# Fitting a nanobody to a cyanobacterial aldolase

A leucine on a helix sat in the middle of this binding site, with acidic side chains nearby and a strand and a loop running alongside. The target was ketohydroxyglutarate aldolase from Cyanophyceae, possibly just one domain of it, and the binder was a nanobody of 117 residues. All structures and binding effects described here came from computer prediction, with none measured at the bench.

Target sequence: MSKINVSVSLDDEHIDQILEVAHNLESAGMKVENMMSGIGVLTGSCDSEKIEVLARVEGVSAVEPERRVQIAPPESEIQ

Starting nanobody: QVQLQESGGGLVQPGGSLRLSCAASGSTSSIYIMGWYRQAPGKQRELVAAIDRKGSTFYADSVKGRFTISRDNAKNTVYLQMNSLKPEDTAVYYCTADLRYEIETYWGQGTQVTVSS

Here is the predicted structure of the unmutated complex.
């Protein structure tokens, strides 16, 4: 099994519960590495087979795999 | 604007303890979550712990059971108690604050923690 980077988006009703959702995501197999709590996004890594399990966690609206591991610019500048 | 000031870092032997503090000043009424990240040389920054206004907490697996985050809402200050420190905990620790309805995270300037014999 390979580790992949993932982004998890919360539904609007769970943004205020992001710490609970983060805990539940870790129990489901995600290593939570960053939070963008103001917009309800968590990023981190998981085994590729865990994507569907993560998507079923309460409060999750989307799970998006990131296939490349690259150093992103500190700001999202247009390139 | 929110300003964050970390303190409490230093050099400590493996197995030792440190307590980090982070005081928030400025427009602090909208602060929703405060937390700590760390970055070791040559590694990506990683989330260590976070706490919200209700006292709910999150910890990275690497620090669970050893680190405790707490918050003094009256002082707008967050603390990170770090026990059973390991050489792998060596990093610059950054305090963060997320304000309600804002995308941007506010960052402190960082405090060095070094765990070495």
């Amino acid at each position: 099994m390979s580790k992949i980077n993932v982004s998890v988006s919360l539904d609007d009703e769970h943004i205020d519960q992001i710490l609970e959702v983060a805990h539940n995501l870790e129990s489901a197999g995600m290593k939570v590495e960053n939070m963008m709590s103001g917009i309800g996004v968590l990023t981190g890594s998981c085994d590729s087979e865990k994507i569907e399990v993560l998507a079923r966690v309460e409060g999750v609206s989307a799970v998006e795999p990131e296939r490349r591991v690259q150093i992103a610019p500190p700001e999202s500048e247009i390139q | 604007q929110v300003q964050l000031q970390e303190s409490g870092g230093g050099l400590v032997q493996p197995g030792g303890s440190l307590r980090l503090s982070c005081a928030a000043s400025g427009s602090t009424s909208s602060i929703y979550i405060m937390g700590w990240y760390r970055q070791a040389p040559g590694k990506q920054r990683e989330l260590v712990a976070a706490i919200d206004r209700k006292g709910s907490t999150f910890y990275a697996d690497s620090v669970k059971g050893r680190f405790t985050i707490s918050r003094d809402n009256a002082k707008n200050t967050v603390y990170l108690q770090m026990n059973s420190l390991k050489p792998e905990d060596t990093a610059v620790y950054y305090c963060t604050a997320d304000l309600r309805y804002e995308i941007e995270t506010y960052w402190g300037q960082g405090t060095q923690v070094t765990v070495s014999s």

Residues are numbered sequentially along each chain, without an antibody numbering scheme. Substitutions always refer to the nanobody, and each design was made from and compared with the working design, the best one up to that point.

## 1. Phe58His

Phe58, in CDR2, lay across the target's helical Leu19, Ala22, His23 and Glu26 and reached Val32 on the strand. Phe58His, when placed in the starting design, was predicted to shift binding unfavorably and was dropped. The histidine kept Leu19, Ala22 and Glu26 and reached Met35, but lost His23 and Val32. A smaller, more polar ring probably covered this largely nonpolar patch less well.

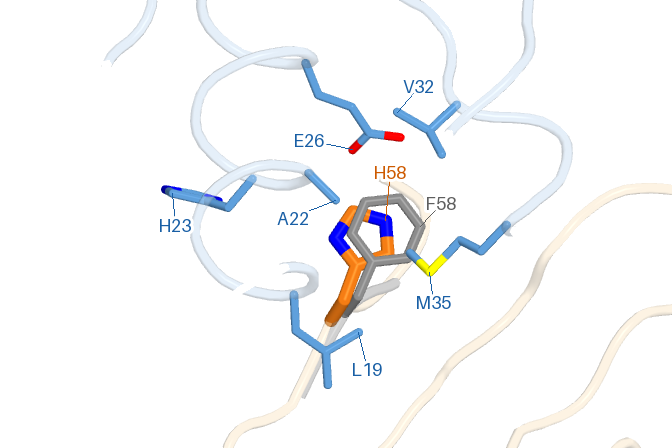
Phe58His beside target Leu19, Ala22, His23, Glu26, Val32 and Met35, with the old side chain gray, the new one orange and target residues blue. Here and below, any dashes link polar atoms that lie close in one sampled model; the description keeps to bonds found in a majority of the models.

## 2. Phe58Gln

The same phenylalanine, bridging the target's helix and strand, became glutamine. For this mutant, predicted binding was greatly diminished, and Phe58 stayed. The model could not place the nanobody reliably, so there were no new contacts to read. A flexible amide was plausibly a poor substitute for a flat, hydrophobic ring.

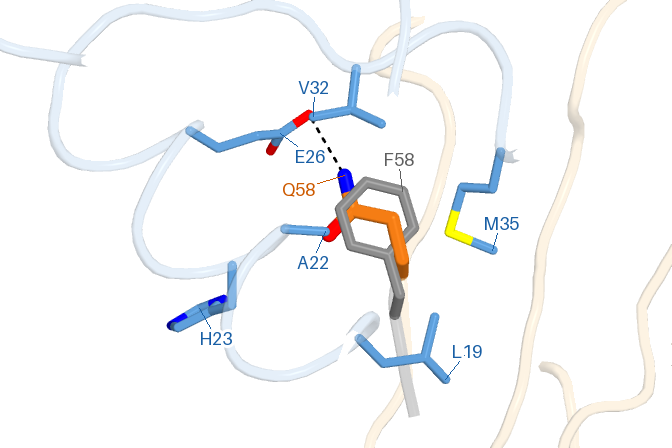
Phe58Gln with target Leu19, Ala22, His23, Glu26, Val32 and Met35.

## 3. Glu102Asp

Glu102, in CDR3, only grazed the target's Gly38. With Glu102Asp made, recognition of the target was expected to continue essentially unaltered, and the substitution was not kept. Aspartate grazed Gly38 too. Shortening a peripheral side chain while preserving its charge apparently mattered little.

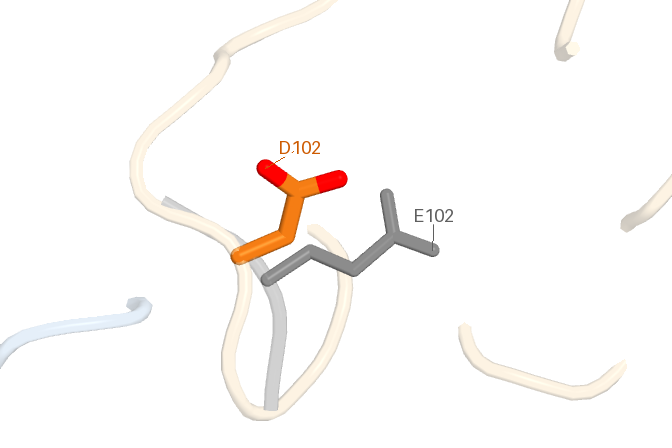
Glu102Asp, with no target residue close enough to be drawn.

## 4. Ile33Val/Phe58Asn

Ile33, in CDR1, rested against the target's Leu19, which Phe58 also touched as part of its wider patch. Ile33Val/Phe58Asn shifted predicted binding sharply for the worse and was discarded. No dependable bound arrangement emerged. Both substitutions removed nonpolar bulk around Leu19, a likely cost, although their shares could not be separated.

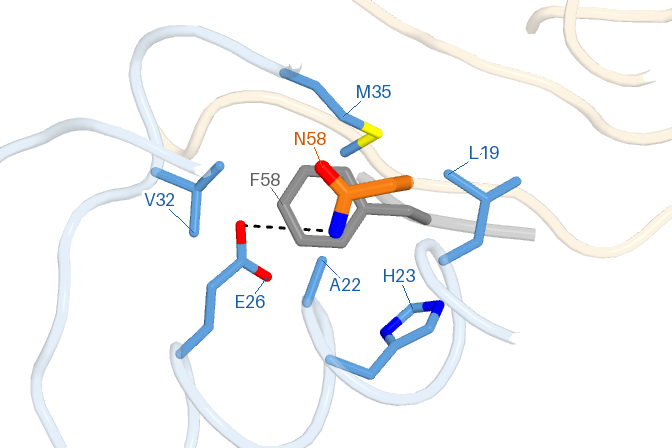
Phe58Asn with target Leu19, Ala22, His23, Glu26, Val32 and Met35.

## 5. Asp52Leu/Phe58Leu

Asp52 and Phe58, both in CDR2, each touched the target's Leu19, and both became leucine. The double mutant's modelled binding was much weaker, so neither substitution was retained. Its position on the target was uncertain. Adding hydrophobic character near Leu19 was evidently not enough. Leucine may have lacked the ring's breadth at position 58, or losing Asp52 may have disturbed the loop.

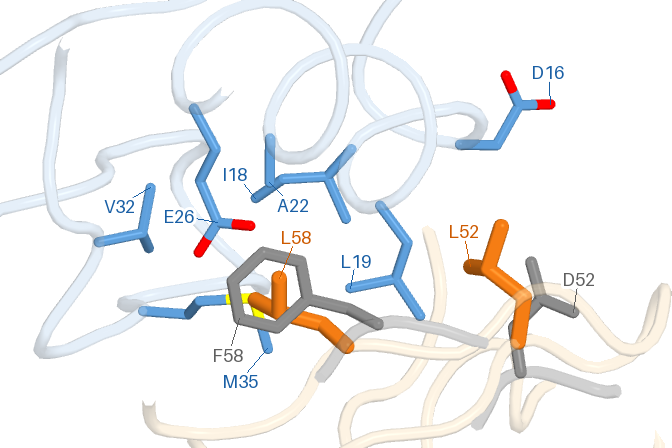
Asp52Leu/Phe58Leu with target Asp16, Ile18, Leu19, Ala22, Glu26, Val32 and Met35.

## 6. Phe58Val

Here the ring spanning the target's Leu19, Ala22, His23, Glu26 and Val32 gave way to valine alone. Recognition was predicted to deteriorate, leaving the working design unchanged. The prediction did not settle on a trustworthy complex. Valine is nonpolar but short, which suggested that this position needed reach as well as hydrophobicity.

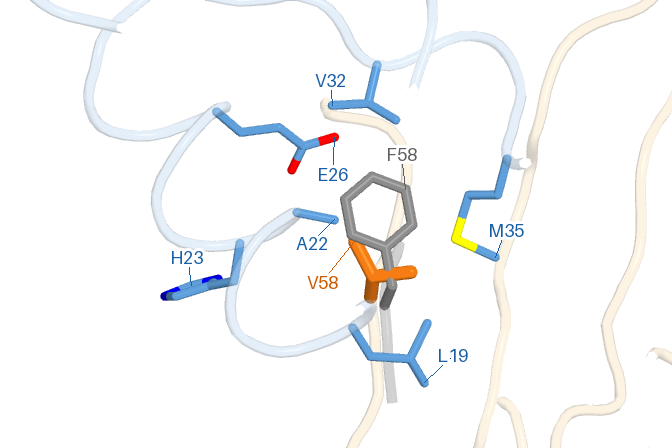
Phe58Val with target Leu19, Ala22, His23, Glu26, Val32 and Met35.

## 7. Tyr32Leu

Tyr32, in CDR1, lay against the target's Asp16 and hydrogen-bonded to its backbone. Tyr32Leu, placed in the working design, left predicted binding about where it was and was not adopted. Leucine gave up Asp16 and leaned on the target's Ser37 instead. Meanwhile, the nanobody's Ile33 gained contact with Ile18 and Ser37, and its Asp98 bonded to the Ser37 backbone. These gains may have offset the loss.

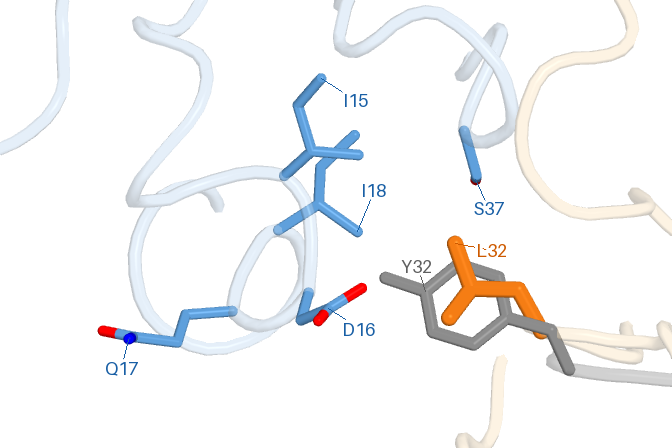
Tyr32Leu with target Ile15, Asp16, Gln17, Ile18 and Ser37.

## 8. Ala50Lys/Lys54Arg

In CDR2, Ala50 scarcely reached the target's Leu19, and Lys54 only brushed Asp16. For the Ala50Lys/Lys54Arg mutant, predicted binding was enhanced, and it became the working design.

Lys50 lay along Leu19 and hydrogen-bonded to the target's Ser37, while Arg54 bonded to the Asp16 backbone. The framework shifted too: Tyr37 traded its bond to the target's Met35 backbone for one to Asn34, and Leu47 lost its Glu33 backbone bond and its Met35 contact. Lysine's hydrocarbon stem and polar tip seemed suited to the space between a leucine and a serine, but neither substitution was tested alone.

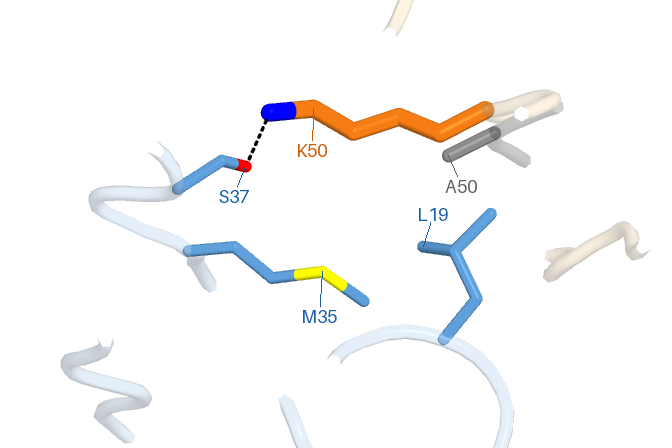
Ala50Lys with target Leu19, Met35 and Ser37.

## 9. Phe58Glu/Leu99Ile

Phe58 now touched the target's Ala22, Glu26, Val32 and Met35, while Leu99, in CDR3, skimmed Gly38. With Phe58Glu/Leu99Ile, recognition was expected to deteriorate severely, and the pair was rejected. The model found no convincing placement. Glutamate would put negative charge on a nonpolar patch beside Glu26, making it the likelier culprit, though Leu99Ile could have contributed.

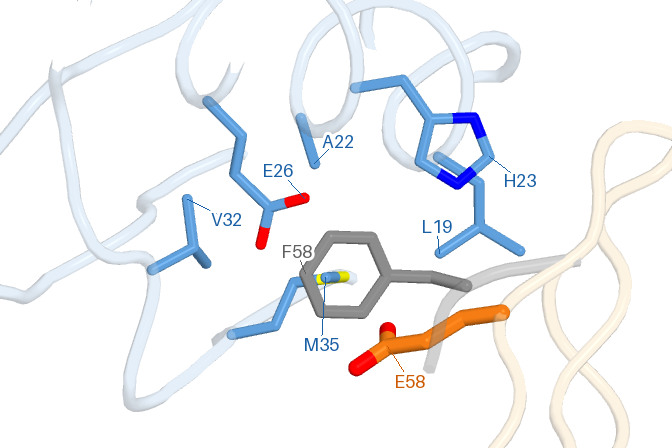
Phe58Glu with target Leu19, Ala22, His23, Glu26, Val32 and Met35.

## 10. Ser30Pro/Phe58Trp

Ser30, in CDR1, had no lasting target contact, and Phe58 still covered the target's Ala22, Glu26, Val32 and Met35. Ser30Pro/Phe58Trp shifted computed binding favorably, and both substitutions were carried forward.

Tryptophan kept those partners, added Leu19 and His23, and hydrogen-bonded to Glu26. Elsewhere, the nanobody's Ile33 reached Ser37 and its Leu47 regained Met35. The indole offered a broad face for the patch and an NH for the acid at its edge, a plausible source of the gain. Pro30 remained off the interface, but an effect on loop shape could not be excluded.

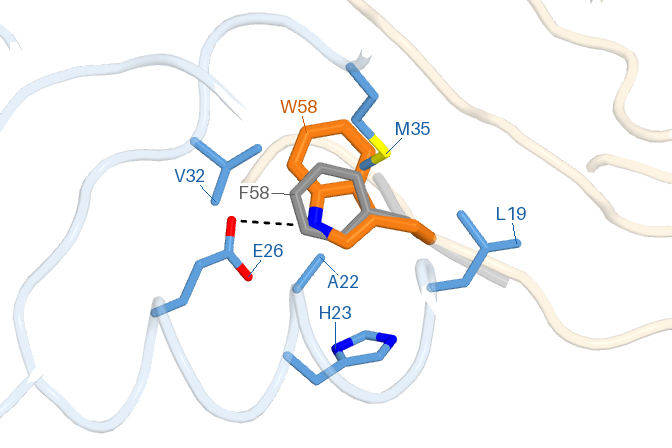
Phe58Trp with target Leu19, Ala22, His23, Glu26, Val32 and Met35.

## 11. Lys50Ala/Trp58Leu

In the working design, Lys50 lay against the target's Met35 and hydrogen-bonded to its backbone and to Ser37, while Trp58 spanned helix and strand. The Lys50Ala/Trp58Leu mutant showed greatly diminished predicted binding and was set aside.

Ala50 made only glancing contact with Leu19 and Met35, Leu58 retained just Ala22, and the nanobody's Leu47 lost Met35. New contacts from Tyr32 to the target's Ile18 and from Arg100 to Ile15 did not compensate. Shrinking both side chains probably left the center of the interface underfilled.

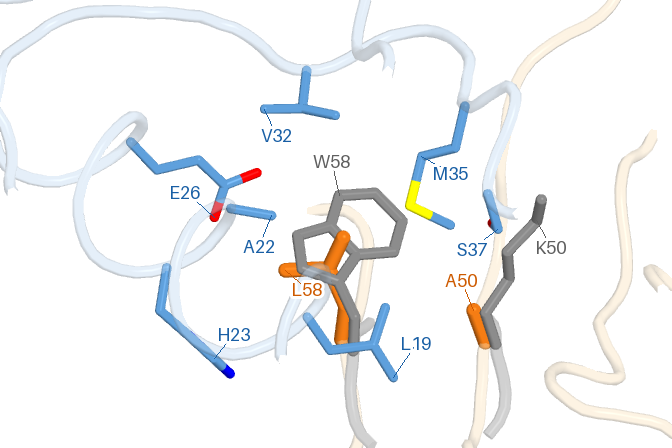
Lys50Ala/Trp58Leu with target Leu19, Ala22, His23, Glu26, Val32, Met35 and Ser37.

## 12. Tyr101Asp

Tyr101, in CDR3, formed a backbone-to-backbone hydrogen bond with the target's Gly38. Once Tyr101Asp was made, recognition was predicted to improve, and the working design took it on. The bond persisted, while the nanobody's Tyr32 gained contact with Gly38 and its Arg100 with Ile15. Aspartate added no contact itself, so the benefit may have come indirectly from how the loops settled.

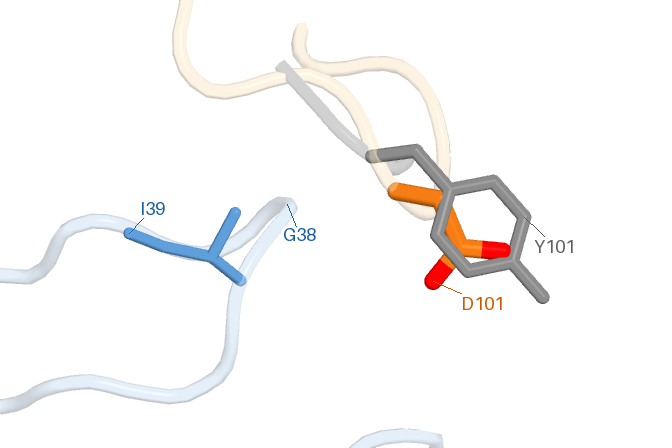
Tyr101Asp with target Gly38 and Ile39.

## 13. Tyr32Val/Asp52Glu

Tyr32 by now hydrogen-bonded to the target's Ile15 backbone and touched Asp16, Ser37 and Gly38, while Asp52 rested on Leu19. Tyr32Val/Asp52Glu, introduced into the working design, was predicted to weaken binding substantially and went no further.

Val32 held no persistent contact. Glu52 kept Leu19 but brought its charge near the target's Glu20. The contact of Arg100 with Ile15 and the bond from Asp101 to Gly38 also disappeared. Lost reach at position 32 and repulsion at position 52 were both plausible causes.

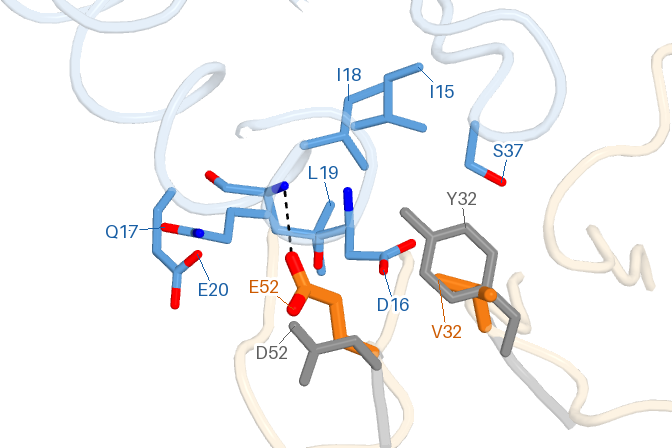
Tyr32Val/Asp52Glu with target Ile15, Asp16, Gln17, Ile18, Leu19, Glu20 and Ser37.

## 14. Leu99Thr

Leu99, which made only slight contact with the target's Gly38, became threonine. The mutant's modelled binding was diminished, so leucine remained. Thr99 had no stable target contact. The nanobody's Tyr32 also lost Gly38, Ile33 lost Ser37, and Asp101 lost its backbone bond to Gly38. Leu99 may therefore have supported the loops that met the target, despite touching little itself.

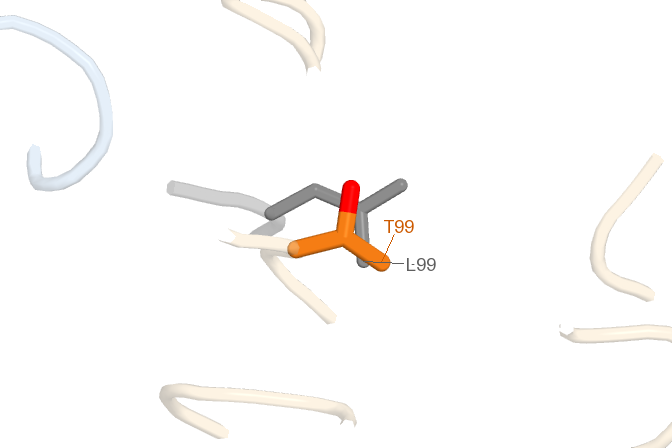
Leu99Thr, with no target residue near enough to be drawn.

## 15. Tyr32His

Tyr32, bonded to the target's Ile15 backbone and touching Asp16, Ser37 and Gly38, became histidine. With this substitution, recognition was expected to improve, and His32 joined the working design. Histidine let go of Gly38 but kept the other contacts and added a hydrogen bond to the Ser37 backbone. Its compact ring, with polar nitrogens on either side, seemed well suited to linking these separate stretches of target backbone.

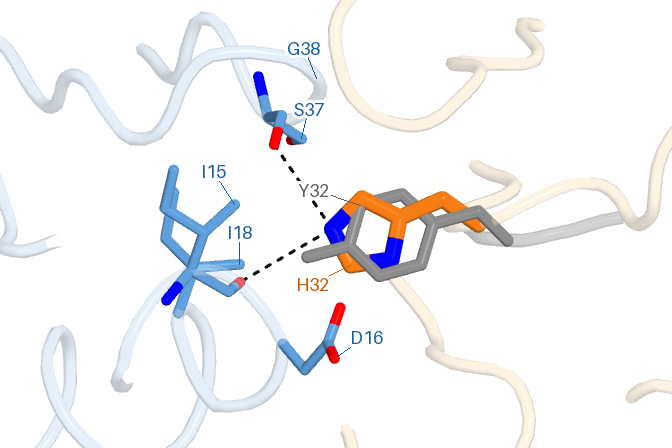
Tyr32His with target Ile15, Asp16, Ile18, Ser37 and Gly38.

## 16. Asp98Pro

Asp98, in CDR3, sat against the target's Ser37. Asp98Pro, when placed in the working design, shifted predicted binding strongly for the worse and was not kept. No reliable complex was obtained. Proline removes a backbone NH and restricts the chain, so it may have distorted the base of CDR3, besides removing a polar neighbor of Ser37.

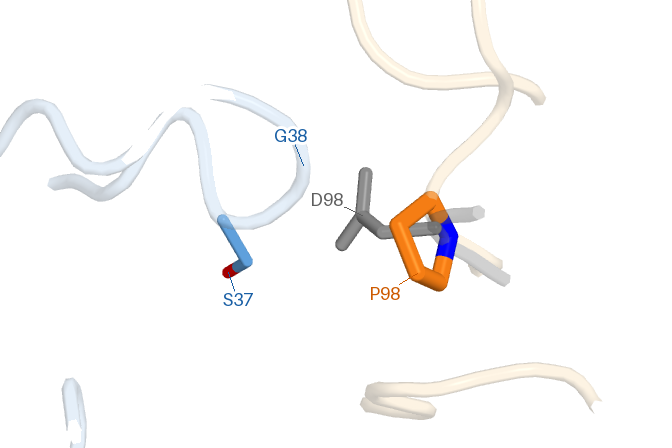
Asp98Pro, laid onto the earlier design's pose, with target Ser37 and Gly38.

## What the predictions favored

The best design overall was design 15, carrying Ser30Pro/Tyr32His/Ala50Lys/Lys54Arg/Phe58Trp/Tyr101Asp. Its predicted binding was far better than that of the starting nanobody, and its interface was modelled with confidence.

Final nanobody: QVQLQESGGGLVQPGGSLRLSCAASGSTSPIHIMGWYRQAPGKQRELVAKIDRRGSTWYADSVKGRFTISRDNAKNTVYLQMNSLKPEDTAVYYCTADLRDEIETYWGQGTQVTVSS

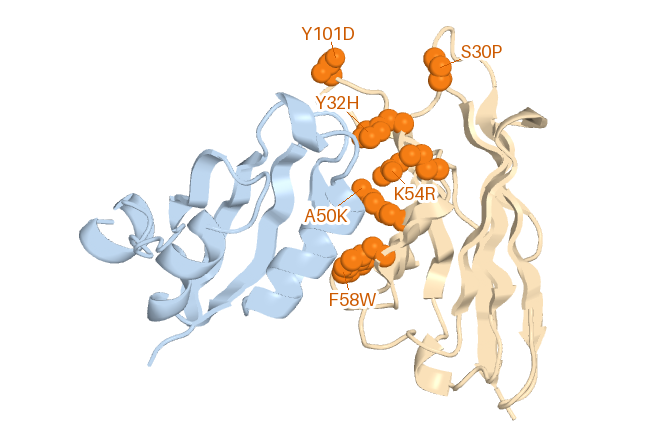
The whole final complex, with the target pale blue, the nanobody pale orange and side chains that differ from the start as orange spheres.

The predictions favored a large aromatic residue at nanobody position 58, with tryptophan in the best design covering the target's Val32 and Met35 and bonding to Glu26. Around the target's Leu19 they favored nonpolar bulk, supplied by Ile33 and the stem of Lys50, a residue that also bonded to Met35 and Ser37. At position 32 they favored a small polar ring able to reach the Ile15 and Ser37 backbones.

The target's acidic residues were met by positive charge, with Arg54 pairing with Glu20 and Arg100 with Asp12 and Asp16, although neither arginine was tested in isolation. Framework Tyr37 and Leu47 held the target's strand, and CDR3 met its loop through Asp98, the Asp101 backbone and Ile103.

The predictions argued against smaller or nonaromatic residues at position 58, proline at 98 and threonine in place of Leu99. Valine at 32 and glutamate at 52 were disfavored as a pair. Negative charge called for care but no blanket ban, since the best design kept Asp52 near the target's Glu20 and Asp101 near its Asp12.